The target is a bacterial HEPN domain-containing protein, and the binder is a nanobody. The site spans helical surface and neighbouring loops, offering both charged and hydrophobic side chains.

Target sequence: MPDKKESLYPTDWIKKAKQDLDRVRRRLEDSDFEDGAFHLQQALEKYLKAYLLSKGWKLKRIHDLEELLDESIKHNPKFERFRKTCQKATGYYLIDRYPFITESPSLKEIQSALREGEKIARFILKEMGI

Starting nanobody: QVQLVESGGGVVQAGGSLRLSCAASGSFSDRYIVAWYRQAPGNVRRLVAAIRLSDSRSNYEDSVRGRFTISRDNAENTVSLQMNSLKPEDTAIYYCNVFLLENGVPTQISSWGQGTQVTVSS

Modelled complex:
Amino acid sequence: MPDKKESLYPTDWIKKAKQDLDRVRRRLEDSDFEDGAFHLQQALEKYLKAYLLSKGWKLKRIHDLEELLDESIKHNPKFERFRKTCQKATGYYLIDRYPFITESPSLKEIQSALREGEKIARFILKEMGI
Amino acid sequence: QVQLVESGGGVVQAGGSLRLSCAASGSFSDRYIVAWYRQAPGNVRRLVAAIRLSDSRSNYEDSVRGRFTISRDNAENTVSLQMNSLKPEDTAIYYCNVFLLENGVPTQISSWGQGTQVTVSS
């Protein structure tokens, strides 16, 4: 069986990122805030990777949004304003990895993070001319 | 942002032990999760162990469970990783990182340091 390979086309990553954002909204409707948080992290990761690929970055398996942000800042310093959002959203990926975390993020927490994430998404689309 | 310094790495034969230490620029808060990661050459950085400082509950990657112990030392203001029964596969640069846990959400509040090299010879 051939190995699955991740796409190198930035627009494929945007399509997948938008699917993750749609899933966040559905999870909020279902009151599954942990899974909503996870998909928000996944969306932002894919948006940032799409941007970086559009700038010639070699695809890497990175989940740390702050690391992806630091790479993006090398191309446009205005990305710095998203640092807090990336730091927080990186944590959403970790909730499932730490079984001793028994609290779930609140609806208010994820709604706020979604609004901030949508700002990152819009900024990236604008930077890519789409 | 919390600055971290890793120490305690070295060269040891298989079956040996090492104790790594993670020191912070300020005091560790009970609201922190401190995690050790490792990165072998050519690989991504992977979680090894984590401790919630409020109650000292911990979690370990399966490959190190029973051999490694993560702990807090309040007197020294450090978090340590005691590594016993070391194997060549444990060879890596080891890093620590800190997350602030609020309302069930861990937020990264530290930068990656230089790490500390652990080399296990057969």
């Amino acid at each position: 069986m051939p190995d699955k390979k991740e796409s190198l086309y930035p627009t494929d990553w945007i399509k997948k990122a938008k699917q993750d954002l749609d899933r966040v909204r559905r999870r909020l409707e279902d009151s599954d805030f942990e899974d909503g948080a996870f998909h928000l992290q996944q969306a932002l990761e894919k948006y940032l990777k799409a941007y970086l690929l559009s700038k010639g970055w070699k695809l890497k398996r990175i989940h740390d949004l702050e690391e992806l942000l630091d790479e993006s800042i090398k191309h446009n310093p205005k990305f710095e304003r998203f640092r807090k959002t990336c730091q927080k959203a990186t944590g959403y990926y970790l909730i499932d990895r730490y079984p001793f975390i028994t609290e779930s993020p609140s609806l208010k927490e994820i709604q706020s993070a979604l609004r901030e994430g949508e700002k990152i998404a819009r900024f990236i689309l604008k930077e890519m001319g789409i | 942002q919390v600055q971290l310094v890793e120490s305690g790495g070295g060269v040891v034969q298989a079956g040996g032990s090492l104790r790594l230490s993670c020191a912070a620029s300020g005091s560790f808060s009970d609201r922190y999760i401190v995690a050790w990661y490792r990165q072998a050459p050519g690989n991504v950085r992977r979680l090894v162990a984590a401790i919630r400082l409020s109650d000292s509950r911990s979690n370990y990657e399966d490959s190190v469970r029973g051999r490694f112990t993560i702990s807090r030392d309040n007197a020294e203001n450090t978090v340590s990783l005691q590594m016993n029964s070391l194997k060549p596969e444990d060879t890596a640069i080891y890093y620590c990182n800190v997350f602030l846990l609020e309302n069930g959400v861990p937020t990264q509040i530290s930068s990656w340091g230089q790490g500390t090299q652990v080399t296990v010879s057969s």

Numbering runs sequentially along each chain, not by an antibody scheme. Every structure and outcome here is computed, so effects on binding are educated guesses rather than measurements. Each round alters the template, meaning the best design so far.

## Round 1: position 35

Q: The binder's Ala35, in CDR1, grazes target Tyr98. Is A35Q a good or bad idea for binding?

A: Neither, really. Predicted binding holds steady, and the template stays. Gln35 only brushes target Leu94 and Tyr98, so its extra length apparently buys little here.

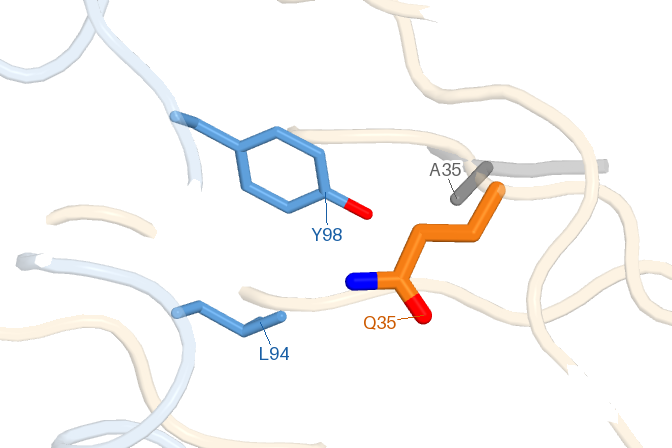
A35Q near target Leu94 and Tyr98, with the old side chain gray, the new one orange and target residues blue. These views use one predicted model apiece and draw its polar contacts as dashes; the text goes by what most predictions agree on, which may be fewer bonds.

## Round 2: positions 99 and 108

Q: In the binder's CDR3, Phe99 rests on target Leu94, while Gln108 skims target Asp64, Glu66, Gln87 and Thr90. Is F99Y+Q108K likely to be harmful?

A: No, it is predicted to be beneficial, and it becomes the template. Tyr99 keeps the Leu94 contact, and Lys108 forms salt bridges with Asp64 and Glu66. Binder Trp112 also gains a hydrogen bond to target Glu67. A positive charge beside two carboxylates is the likeliest explanation, though neither substitution is tested alone.

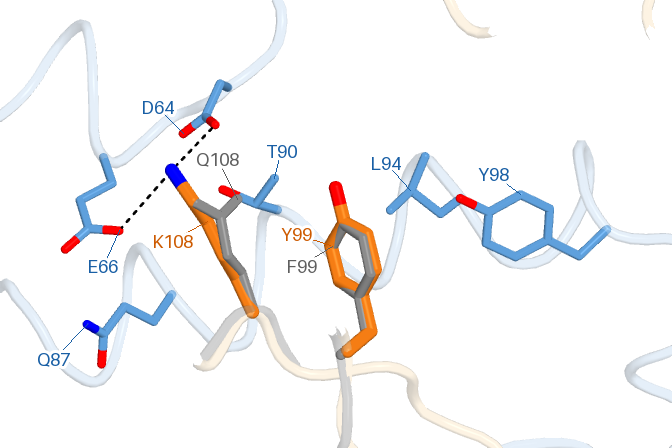
F99Y+Q108K with target Asp64, Glu66, Gln87, Thr90 and Leu94.

## Round 3: position 59

Q: The binder's Asn59, in CDR2, hydrogen-bonds to the backbone of target Arg97 and lies against target Pro99 and Phe100. Does N59M bind better or worse than the template?

A: Better, by prediction, so Met59 is carried forward. It gives up the hydrogen bond but covers target Tyr98 as well as Pro99 and Phe100. These rings probably reward hydrophobic contact more than they did that polar bond.

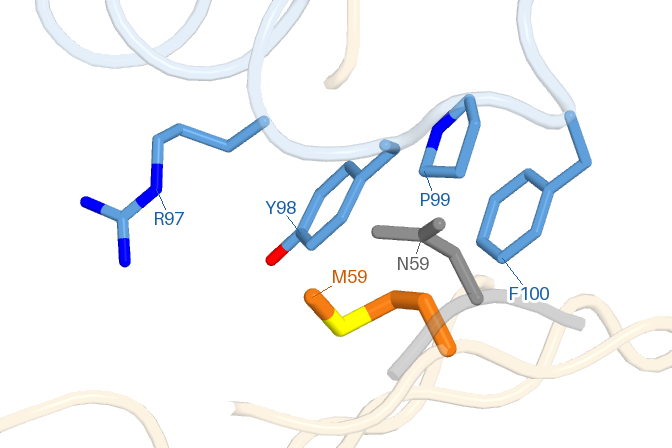
N59M beside target Arg97, Tyr98, Pro99 and Phe100.

## Round 4: position 52

Q: The binder's Arg52, in CDR2, leans on target Phe100 and hydrogen-bonds to its backbone. If we introduce R52K, does binding go down?

A: No, modelled binding holds steady, and the template keeps arginine. Lys52 makes both contacts, suggesting that either long, positively charged side chain serves.

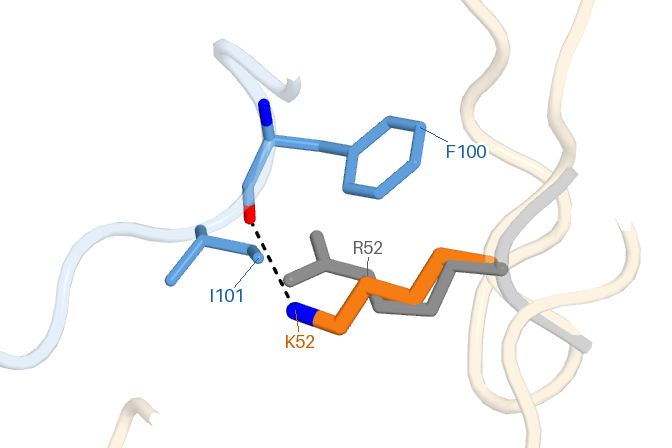
R52K beside target Phe100 and Ile101.

## Round 5: positions 52 and 57

Q: Like Arg52, the binder's Arg57 in CDR2 touches target Phe100. Is the effect of R52K+R57S positive, negative or null?

A: Null, as computed, and the template stands. Lys52 again holds the backbone hydrogen bond, and even little Ser57 reaches Phe100. Arginine's length and charge seem dispensable at 57.

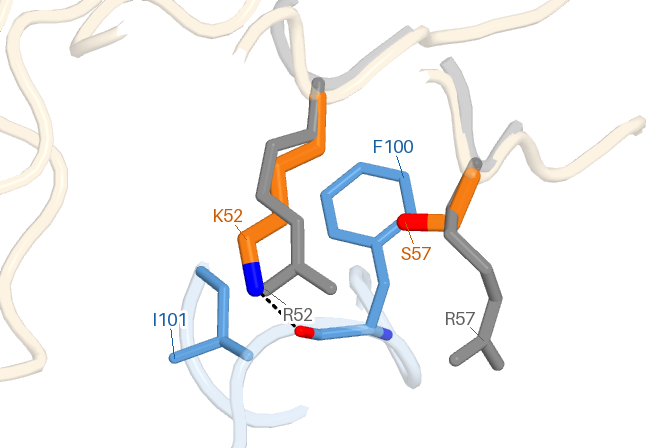
R52K+R57S beside target Phe100 and Ile101.

## Round 6: positions 52, 59 and 103

Q: Binder Arg52 holds target Phe100, binder Met59 covers target Tyr98 through Phe100, and binder Asn103 in CDR3 brushes target Glu103, Ser104 and Pro105. What would you expect from R52K+M59F+N103A?

A: Expect roughly unchanged binding, so nothing is adopted. Each new side chain meets the same target residues as its predecessor, which probably explains the tie.

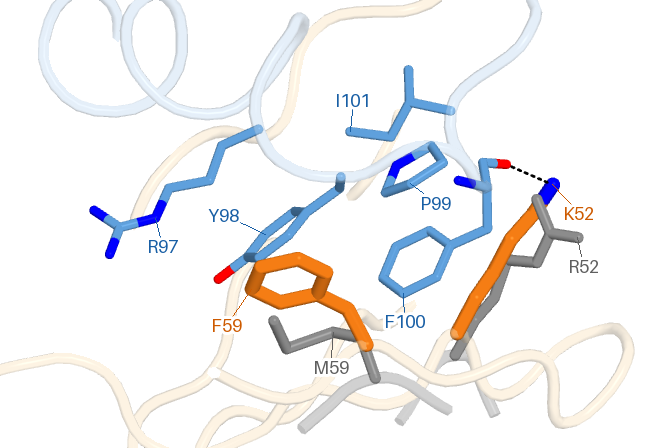
The R52K+M59F substitutions with target Arg97 through Ile101.

## Round 7: positions 99, 108 and 110

Q: In CDR3, binder Tyr99 contacts target Leu94, Lys108 pairs with target Asp64 and Glu66, and Ser110 skims that same Glu66. Is Y99F+K108Y+S110H a good idea?

A: A bad one: predicted binding drops sharply, and the template stays. Phe99 touches target Leu94 and Tyr98, Tyr108 lies against target Thr90 and Leu94, and His110 finds no lasting partner. Both salt bridges vanish, as does binder Trp112's hold on target Glu67. Losing this acidic patch plausibly does the damage, though three substitutions share the blame.

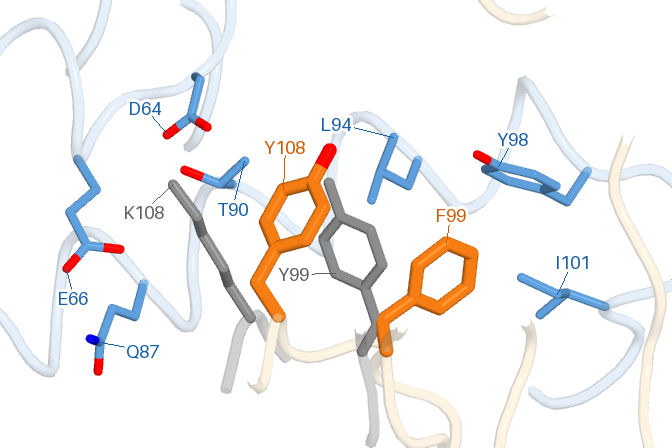
The Y99F+K108Y substitutions with target Asp64, Glu66, Thr90, Leu94 and Tyr98.

## Round 8: position 103

Q: The binder's Asn103 sits at the fringe of target Glu103, Ser104 and Pro105. Is N103A alone likely to do harm?

A: No, it is predicted to be neutral, and the template is unchanged. Ala103 makes the same glancing contacts, so the amide apparently contributes little.

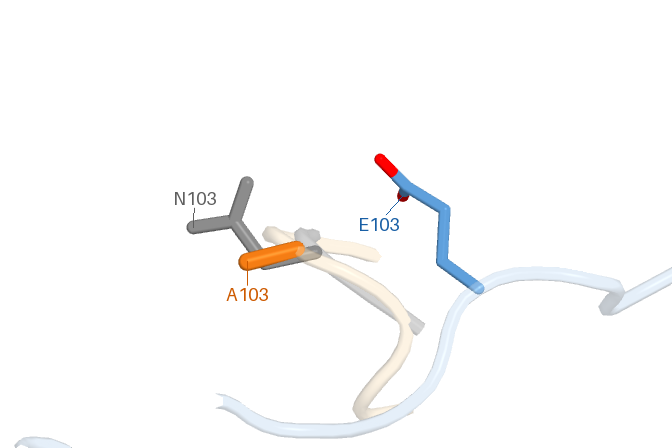
N103A near target Glu103.

## Round 9: positions 35 and 103

Q: Binder Ala35 grazes target Tyr98, and binder Asn103 skims target Glu103 through Pro105. Would A35L+N103Y bind better or worse?

A: Worse, the prediction says, and we keep the template. Leu35 presses against Tyr98, but binder Ile33 and Pro106 lose that ring, while Tyr103 stays peripheral. Leucine may displace useful contacts, although the tyrosine cannot be excused.

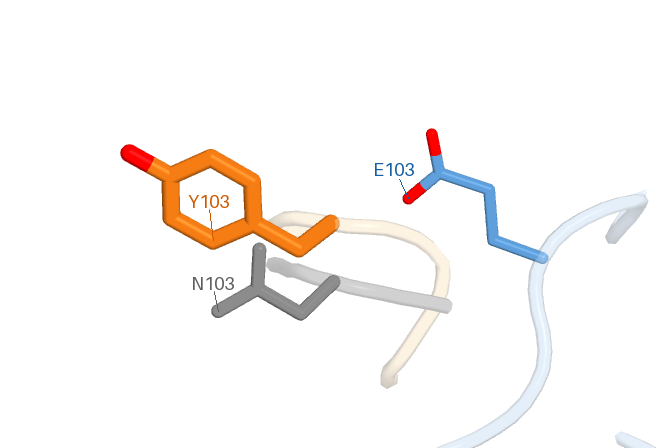
The N103Y substitution near target Glu103.

## Round 10: positions 101 and 104

Q: In CDR3, binder Leu101 nestles against target Ile101, and the backbone of binder Gly104 hydrogen-bonds to target Glu103. With L101A+G104D, does binding go down?

A: Yes, predicted binding falls steeply, and the template stands. The variant cannot be placed reliably on the target, so its contacts are unknown. Alanine may leave a hydrophobic gap, while aspartate may restrict the loop's backbone or repel Glu103.

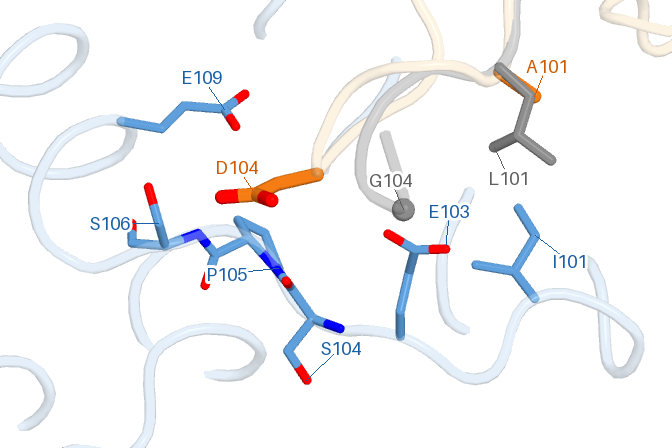
L101A+G104D laid onto the earlier design's pose, near target Ile101, Glu103, Ser104 and Pro105.

## Round 11: positions 35, 59 and 103

Q: Binder Ala35 grazes target Tyr98, binder Met59 covers target Tyr98 through Phe100, and binder Asn103 brushes the loop at target Glu103. Is the effect of A35Q+M59F+N103A positive, negative or null?

A: Positive, as computed, and all three enter the template. Gln35 now lies against Tyr98 and hydrogen-bonds to it, Phe59 contacts Tyr98 and Pro99, and Ala103 remains marginal. Binder Tyr99 also gains target Thr90 and Gly91. Each substitution has already appeared in a neutral round, so the gain may depend on context, perhaps Gln35 and Phe59 holding Tyr98 together.

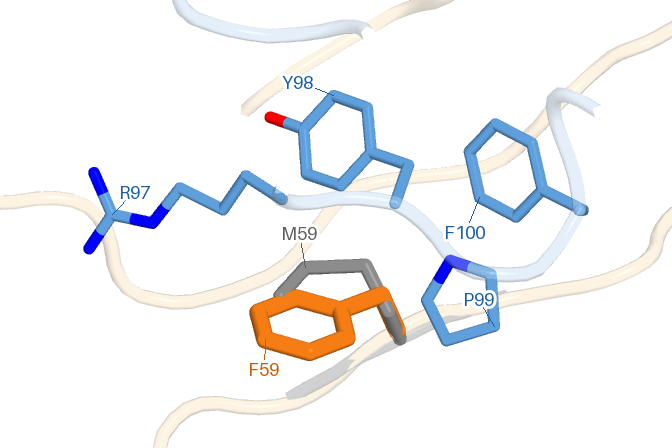
The M59F substitution beside target Arg97, Tyr98, Pro99 and Phe100.

## Round 12: position 31

Q: The binder's Arg31, in CDR1, has no consistent contact with the target. What would you expect from R31S?

A: Expect about the same binding, leaving the template as it is. Ser31 finds no partner either, so this position seems to lie outside the interface.

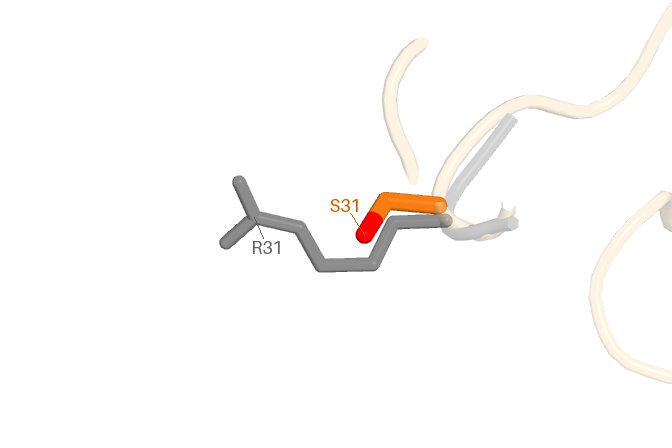
R31S, with no target residue close enough to draw.

## Round 13: positions 35 and 58

Q: Binder Gln35 hydrogen-bonds to target Tyr98, and binder Ser58 in CDR2 skims target Phe100. Is Q35F+S58N a good or bad idea?

A: Bad: predicted binding is much weaker, and the template stays. Phe35 contacts target Leu94 and Tyr98 but cannot make the hydrogen bond, and Asn58 has no stable contact. Binder Leu47, Ala50 and Phe59 each lose a contact along target Arg97 through Pro99. The bulky ring may crowd this loop, though its effect is not isolated.

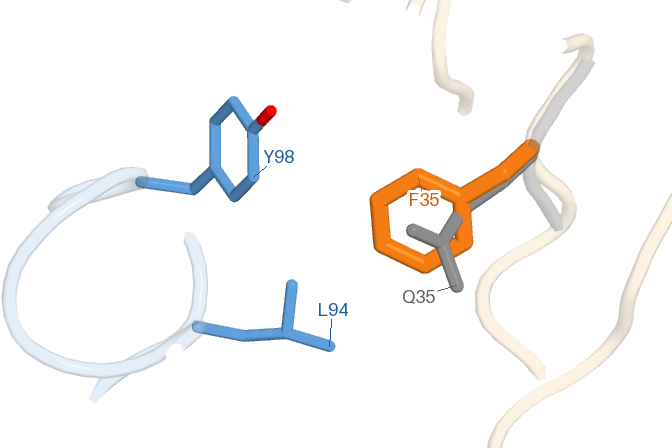
The Q35F substitution beside target Leu94 and Tyr98.

## Round 14: positions 35, 59 and 107

Q: Binder Gln35 and Phe59 both hold target Tyr98, while binder Thr107 in CDR3 brushes target Gln87 and Lys88. Is Q35V+F59L+T107W likely to be harmful?

A: Yes, it is predicted to be very harmful, and it is discarded. Val35 loses Tyr98 and only grazes target Leu94. Leu59 contacts target Tyr98, Phe100 and Ile101, and Trp107 rests on target Lys84 and Lys88. Binder Ile33, Leu47 and Ala50 lose contacts, suggesting a disturbed fit that cannot be pinned on one substitution.

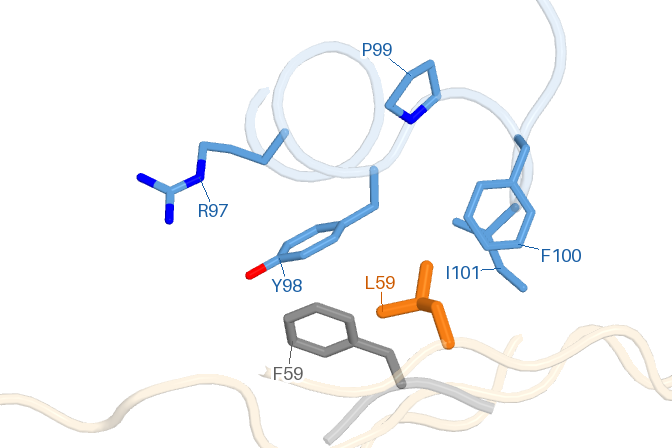
The F59L substitution with target Arg97 through Ile101.

## Round 15: positions 107 and 108

Q: Binder Thr107 skims target Gln87 and Lys88. Binder Lys108 pairs with target Asp64 and Glu66 and shares a backbone hydrogen bond with Gln87. Does T107R+K108W bind better or worse?

A: Far worse, by prediction, so the template stands. Arg107 finds no lasting partner, and Trp108 only brushes target Gln87, Gly91 and Leu94. Lysine's bonds disappear, along with a salt bridge from binder Arg45 to target Glu67. As in round 7, an aromatic ring seems a poor replacement for that charge, though Arg107 may contribute.

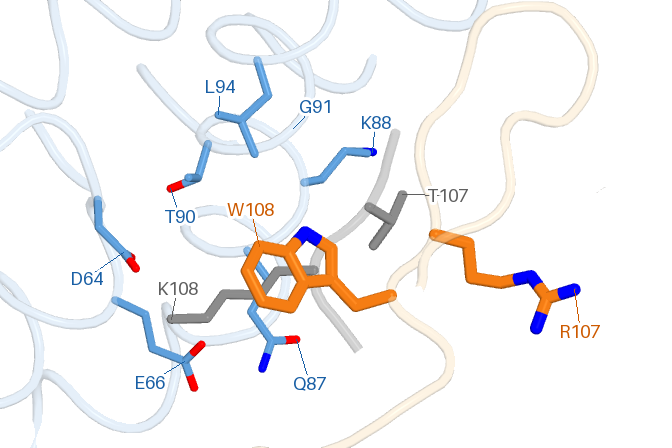
T107R+K108W with target Asp64, Glu66, Gln87, Lys88, Gly91 and Leu94.

## What the target wants

The best design comes from round 11 and differs from the start by A35Q+N59F+F99Y+N103A+Q108K. It is predicted to bind far better, with a confidently modelled interface.

Final nanobody: QVQLVESGGGVVQAGGSLRLSCAASGSFSDRYIVQWYRQAPGNVRRLVAAIRLSDSRSFYEDSVRGRFTISRDNAENTVSLQMNSLKPEDTAIYYCNVYLLEAGVPTKISSWGQGTQVTVSS

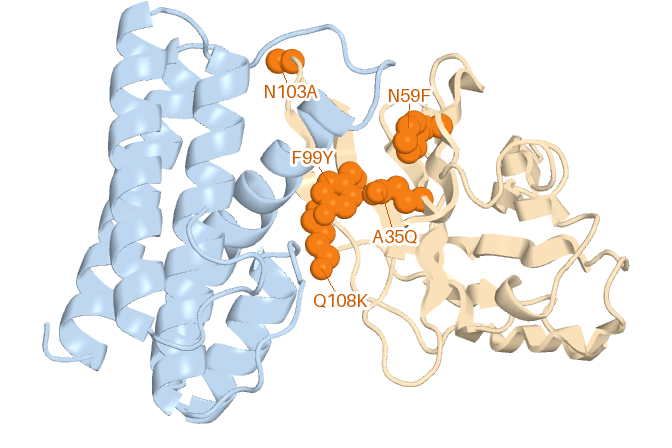
The final complex, with the target pale blue, the binder pale orange and side chains that differ from the start as orange spheres.

The predictions favor hydrophobic cover over the target's loop from Tyr98 to Ile101. That means methionine or phenylalanine at binder position 59, supported by Ile33 and Leu101, with Gln35 supplying a hydrogen bond in the final combination. Arginine or lysine at binder position 52 holds the backbone of target Phe100.

They also favor complementary charge: binder Lys108 against target Asp64 and Glu66, with framework Arg45 and Glu61 pairing with target Glu67 and Arg97 respectively. Binder Tyr99, Val105 and Pro106 cover the target's helical surface from Thr90 to Ile95.

Binder positions 31, 57 and 103 tolerate smaller side chains. The predictions argue against aromatics at 108, leucine, valine or phenylalanine at 35, and L101A+G104D, with the caution that each of these warnings comes from substitutions made in combination.